Researcher: The target is interleukin-1 receptor type 2-like isoform X2 from Pelobates, possibly just one domain of it.

Target sequence: MPFISRAPAQPALNKLPAILKPENCTIFTKEGGNFTINCTAESTWRDFNLVYWLANNNFIENEFPDGRVSEGPEKINQTQNVYTVQKSLIFSPTKQEDFNTNFTCVIQDPAGVDVKHIILKKEPAAAKV

Starting minibinder: MKKKKKEFLKKLMKKLLRKLFKALKKVKNKQARRILKRIIKKFEKVMNDEESDFSIEELEAIVIFLMEQLEDFIQ

This is the structural model for those sequences.
Amino acid sequence: MPFISRAPAQPALNKLPAILKPENCTIFTKEGGNFTINCTAESTWRDFNLVYWLANNNFIENEFPDGRVSEGPEKINQTQNVYTVQKSLIFSPTKQEDFNTNFTCVIQDPAGVDVKHIILKKEPAAAKV
Amino acid sequence: MKKKKKEFLKKLMKKLLRKLFKALKKVKNKQARRILKRIIKKFEKVMNDEESDFSIEELEAIVIFLMEQLEDFIQ
């Protein structure tokens, strides 16, 4: 695979992909509620950009085969020479097992990869707040 | 990095496209299938567009990207 090690040389097309939202973080939410995380990423490649979610480094369907946790449709917008891609992760509803699962949003394009890791934590009960 | 290099890369892309179609037949995960179908569709567009503006460096990056996707989805 001698072609794998070469760096791209295109000025306008060499920008690495980036996840704008979310950051690496913990999100507090209620168990048993509907919940959505939006991953918004940028790429300078019109085509060959991929945004998708993983759970514990596996595809969502492998971890959640019943479809309770699923991806929403891909949304693509263009601003100047940058393509913004949004991919939702949808919980209908959240369950105990979702908390402390490592959810990862990934963007890949021919220039590279970016990832952001999300952990869910339970909100304190309303009586404690 | 001339016509001969582009011709070689395009031949390699055709081979990778055939491998991607074979991988699509084997992969059952719906998320993975959607990703592979999107890659294949765009790859076919690049292969059929003789007026493509892709440089040799861009074609190399696309080839590497496709090899990485094959490795990820076959494994």

Every structure and outcome here is computed rather than measured, with binding judged from predicted interfaces.

What does I62V, in the binder's third helix, do?

Modeller: The modelled interaction gets weaker. I62 rests against target W45 and F48, and valine, one carbon shorter, may fill that aromatic patch less well. The candidate has no reliable placement, so its new contacts are unknown.

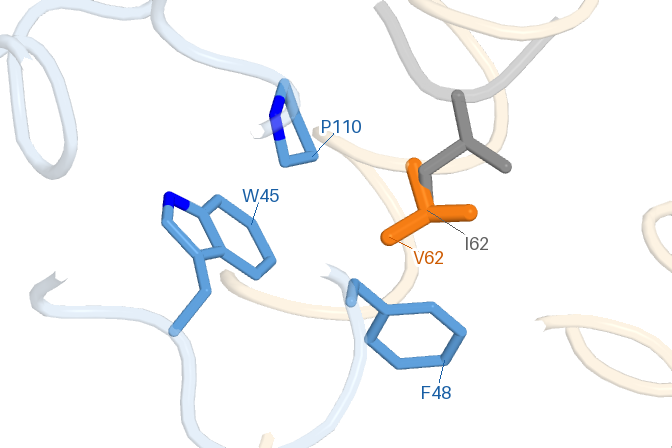
I62V is shown with the old side chain gray, the new one orange, and target W45, F48 and P110 blue. Each close-up shows one of several predicted models, with close polar atoms joined by dashes; the text counts only contacts that most of the models share.

Researcher: What about L12F+E57Q+A61V, across the first and third helices?

Modeller: That is computed to be unfavorable, with no clear binding mode. Binder L12 and E57 have no consistent target contact and A61 only grazes target P110, so the contacts don't explain the loss.

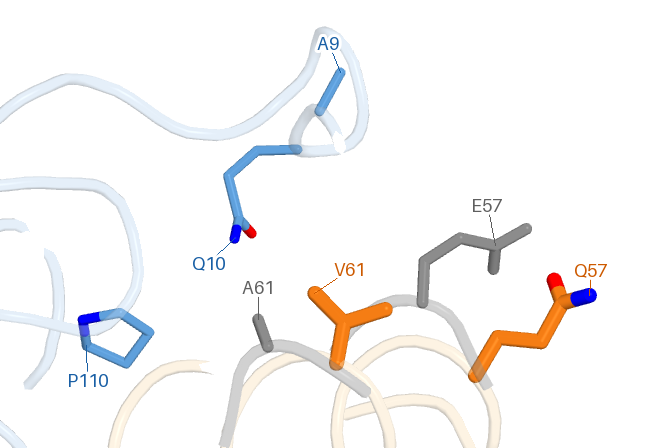
A61V and E57Q appear with target A9, Q10 and P110.

Researcher: And Q31K, in the second helix?

Modeller: The modelled interface deteriorates. Q31 lies against target F59 and hydrogen-bonds to target E71 and the backbone of W53 and I60. Lysine probably cannot reproduce the amide's network, though its own position is unresolved.

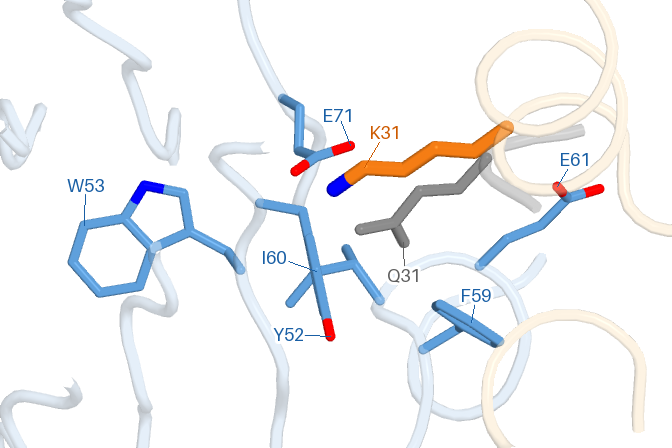
Q31K is overlaid on the parent's pose near target W53, F59, I60 and E71.

Researcher: How does N29K fare, in the loop before that helix?

Modeller: It is expected to be a weaker binder. N29 touches target F59 and hydrogen-bonds to target N62. A long, charged lysine may fit poorly where a short amide sits, and the candidate finds no dependable pose.

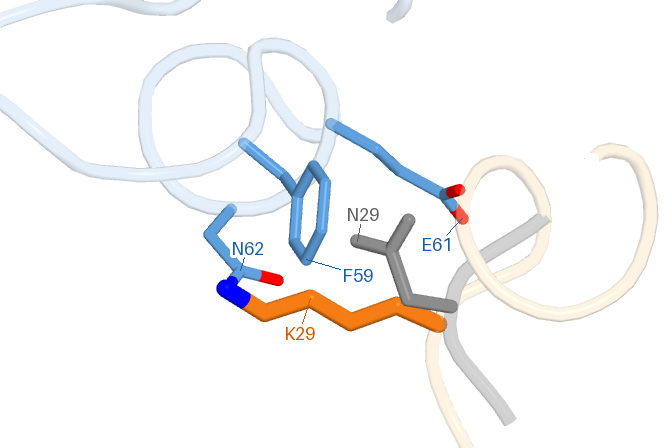
N29K is laid onto the parent's pose beside target F59, E61 and N62.

Researcher: What happens next door with K30D?

Modeller: This swap is computed to be unfavorable, and the docking becomes uncertain. K30 leans on target E61 and hydrogen-bonds to it through its own backbone. Aspartate keeps that backbone but could repel the glutamate.

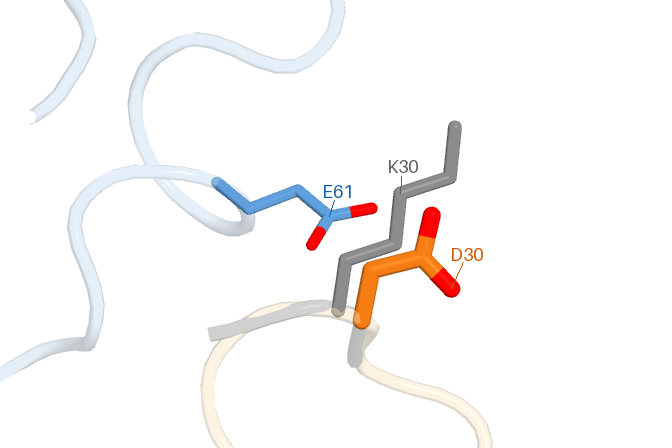
K30D is superimposed on the parent's pose with target E61.

Researcher: And A61I, in the third helix?

Modeller: The modelled interaction weakens, leaving no convincing arrangement. A61 just brushes target P110, so there may be little room for a branched side chain. That would fit the earlier candidate containing A61V, although it carries other swaps too.

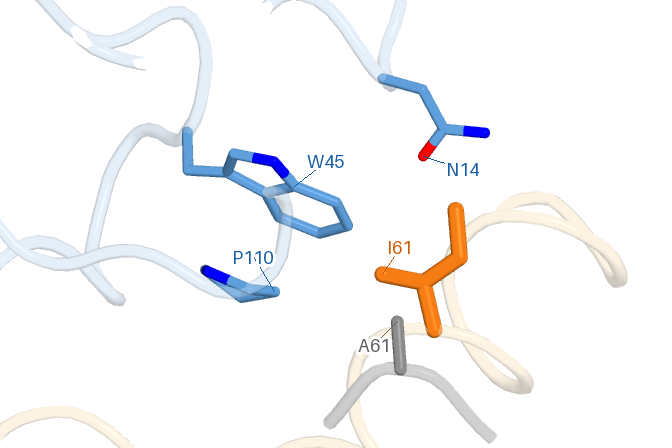
A61I is shown with target N14, W45 and P110.

Researcher: What does Q31K+I39F do in the second helix?

Modeller: The modelled interface improves greatly, and this replaces the starting design as the parent sequence. I39 touches only target L50, whereas F39 reaches both F48 and L50. K31 gives up glutamine's hydrogen bonds but stays against target F59 and forms a salt bridge with E71, despite the target's like-charged K87 nearby. The pose shifts, bringing binder L66 onto target F48, while binder A32, I35 and F65 lose contact with target F59, Y52 and L50, respectively.

Since Q31K alone is unfavorable, I39F appears to drive the gain, perhaps by covering more hydrophobic surface. Whether lysine helps once phenylalanine is present remains open.

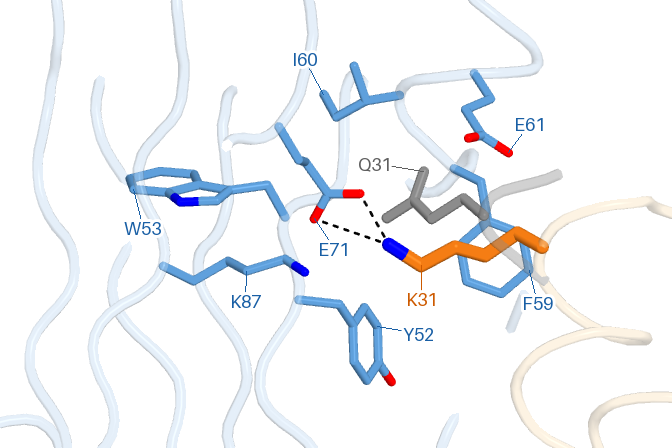
Q31K appears among target W53, F59, I60, E61, E71 and K87.

Researcher: From that parent, what about R38L+F65W+Q69S, spanning the second and third helices?

Modeller: It is expected to be a much weaker binder, with no trustworthy pose. R38 forms a salt bridge with target E74 and a hydrogen bond to the backbone of target N49, neither of which a leucine side chain can make. F65 nestles against target F48, Q108, D109 and P110, where tryptophan may be too bulky, while Q69 only skims Q108. No single swap can be blamed.

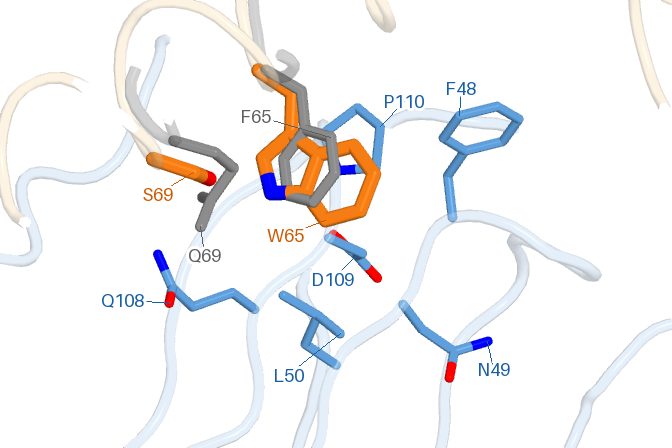
F65W and Q69S are shown with target F48, L50, Q108, D109 and P110.

Researcher: How about K31D+K42E+E58A, in the same two helices?

Modeller: The modelled interaction gets far weaker, and the binder cannot be placed reliably. K31 and K42 pair with target E71 and D47, respectively, so reversing their charges probably turns attraction into repulsion. E58A also trims a side chain that rests on target W45.

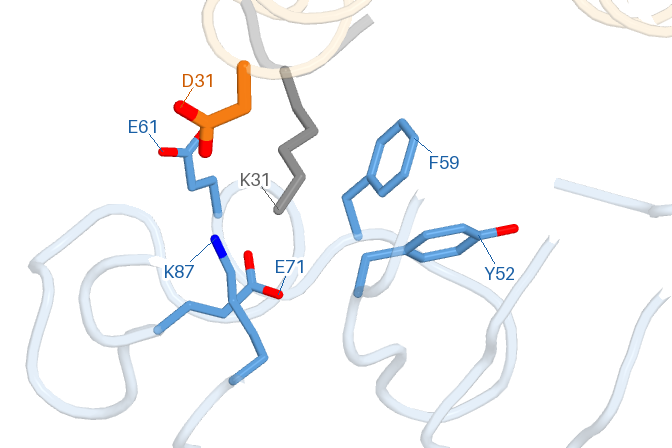
K31D is overlaid on the parent's pose near target F59, E61, E71 and K87.

Researcher: And V46W, late in the second helix?

Modeller: That is computed to be strongly unfavorable. V46 already meets target F48, and a large indole may crowd a ring that several binder residues share. No settled structure emerges to confirm this.

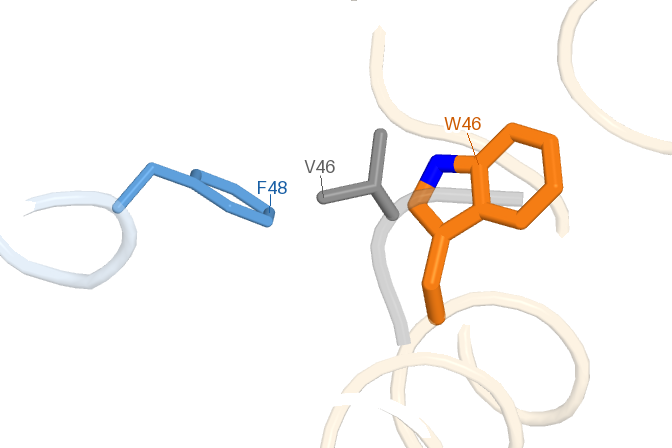
V46W is laid onto the parent's pose beside target F48.

Researcher: What does F65I do in the third helix?

Modeller: The modelled interface deteriorates sharply, with no clear docking. Isoleucine probably cannot span target F48 and the Q108 to P110 stretch as the flat phenyl ring does. Shape seems to matter here beyond being hydrophobic.

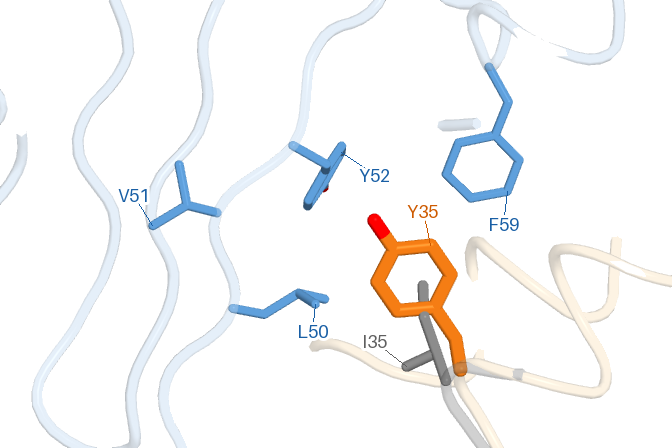
I35Y is overlaid on the parent's pose near target L50, V51, Y52 and F59.

Researcher: That swap aside, what about I35Y+I62F+Q69H, which precedes F65I in the series and comes from the same parent?

Modeller: A much weaker binder is expected, again without a dependable placement. I35 sits on target L50, I62 on target W45 and F48, and Q69 lightly touches target Q108. Rings in place of the two isoleucines could overfill the interface, but the three effects cannot be separated, unlike that of the lone F65I.

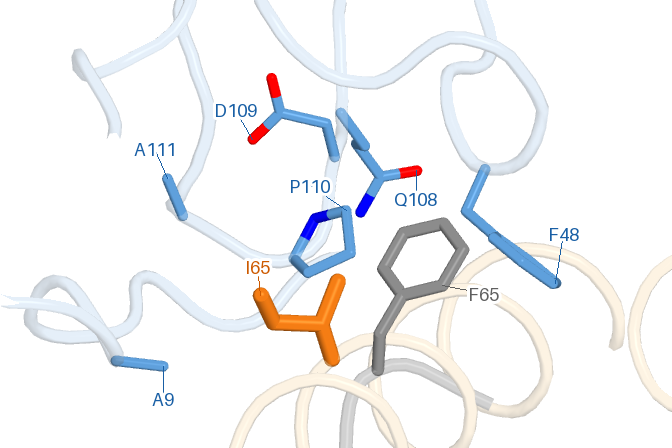
F65I is superimposed on the parent's pose with target F48, Q108, D109 and P110.

Researcher: What comes of I62V+E68R, both in the third helix?

Modeller: The modelled interaction gets weaker. V62 still touches target W45 and F48, but E68's salt bridge with target R6 disappears, and R68 merely grazes target Q108. The pose shifts, gaining contacts such as binder F54 on target F48 and losing others, including binder K31 on target F59. The lost bridge may matter, though I62V is also unfavorable by itself in the starting design.

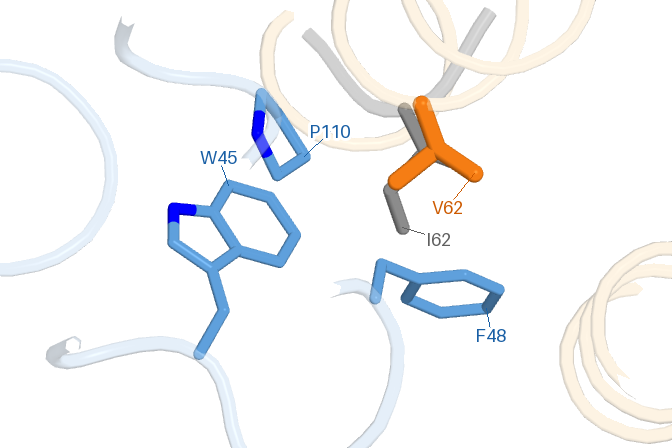
I62V appears with target W45, F48 and P110.

Researcher: And S55Q+I64T, in the third helix and the loop leading into it?

Modeller: The pair is computed to be highly unfavorable, leaving the binding mode undefined. Neither S55 in the loop nor I64 in the helix consistently touches the target, so the contacts offer no explanation.

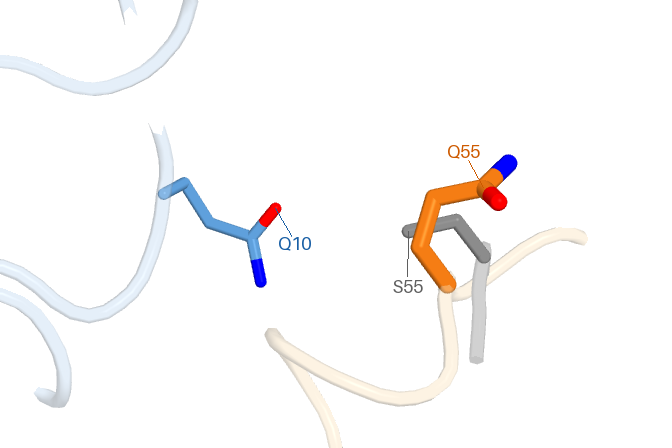
S55Q is laid onto the parent's pose near target Q10.

Researcher: How does K31R+R34E+R38S fare, along the second helix?

Modeller: The modelled interface deteriorates. R31 stays on target F59 and bridges to both E61 and E71. However, R34's salt bridge to target E61 goes, as do R38's links to target E74 and N49, and neither replacement holds a steady contact. In the shifted pose, binder K42 also trades its salt bridge with target D47 for a hydrogen bond to that residue's backbone. These losses plausibly outweigh what R31 adds.

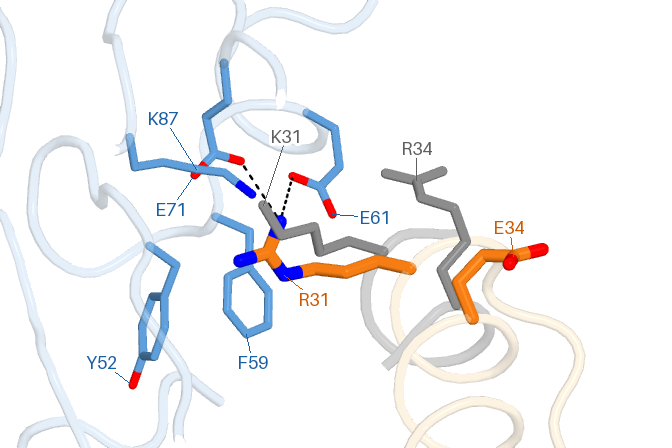
K31R and R34E are shown with target F59, E61, E71 and K87.

Researcher: What about Q69L, in the third helix?

Modeller: The modelled interaction gets stronger, and Q69L joins the parent sequence. Glutamine only brushes target Q108, while leucine lightly touches both Q108 and L50. Elsewhere, binder A32 meets target F59, F39 meets target N49, and D53 forms a salt bridge with target R46. Binder R38 loses its hydrogen bond to target N49, and L66 leaves target F48. A nonpolar side chain may suit the edge of the L50 patch, but with such light contact the benefit could be indirect.

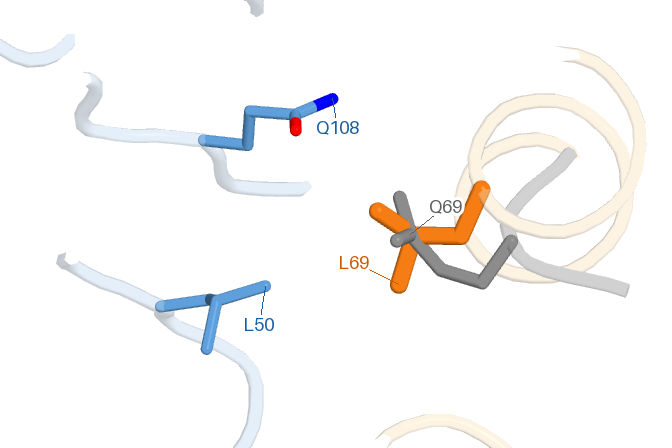
Q69L appears beside target L50 and Q108.

Researcher: And A32I+E58Q+D72Q, across the second and third helices?

Modeller: This candidate is expected to be a stronger binder and becomes the parent sequence. I32 keeps alanine's contact with target F59. Q58 stays against target L13 and W45, and now also touches P11 and hydrogen-bonds to its backbone. Where D72 hardly reaches target Q108, Q72 hydrogen-bonds to both Q108 and Y52. Amides can donate hydrogen bonds that carboxylates cannot, which may help, though no swap is isolated.

Binder R38 also regains its bond to target N49, K31's backbone bonds to target E61, and F73 meets target L50, while binder N29, F39 and F43 each lose some packing.

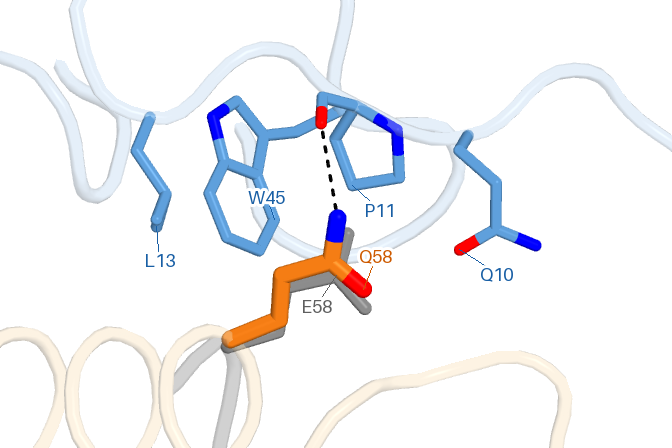
E58Q is shown with target Q10, P11, L13 and W45.

Researcher: Which design comes out best overall?

Modeller: That last candidate, which carries Q31K+A32I+I39F+E58Q+Q69L+D72Q. Its interface is confidently predicted, and it is expected to be a much stronger binder than the starting design.

Final sequence: MKKKKKEFLKKLMKKLLRKLFKALKKVKNKKIRRILKRFIKKFEKVMNDEESDFSIEQLEAIVIFLMELLEQFIQ

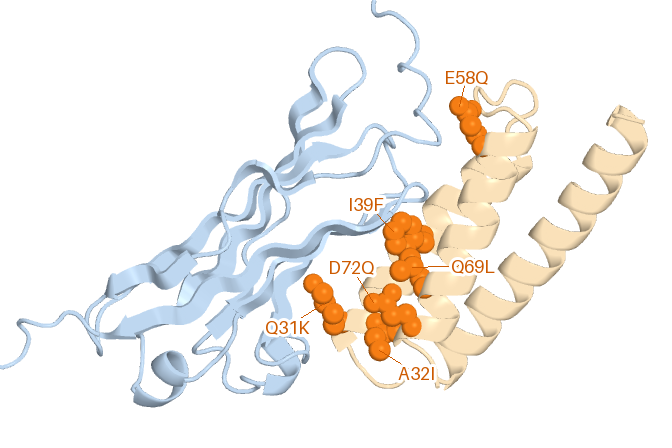
The final complex has the target in pale blue and the binder in pale orange, with side chains that differ from the start as orange spheres.

Researcher: So what does this target want from a binder?

Modeller: The predictions favor closely fitted hydrophobic side chains over target W45, F48 and L50: phenylalanine at binder positions 39 and 65, aliphatic I35, V46 and I62, and leucine at the edge at 69. Binder F54 and L66 extend that surface, while I32 and F73 cover target F59.

Around this core, they favor positive charges at binder 31, 34, 38 and 42, facing target E71, E61, E74 and D47, respectively, although K31 is favorable only alongside F39. The best design also places neutral amides at binder 29, 58 and 72, hydrogen-bonding to target N62, the P11 backbone, and Y52 with Q108.

On the binder, the predictions argue against tryptophan at 46, isoleucine at 61 or 65, valine at 62, lysine at 29 and aspartate at 30. They also disfavor combinations that remove or reverse the positive charges facing the target's acidic residues.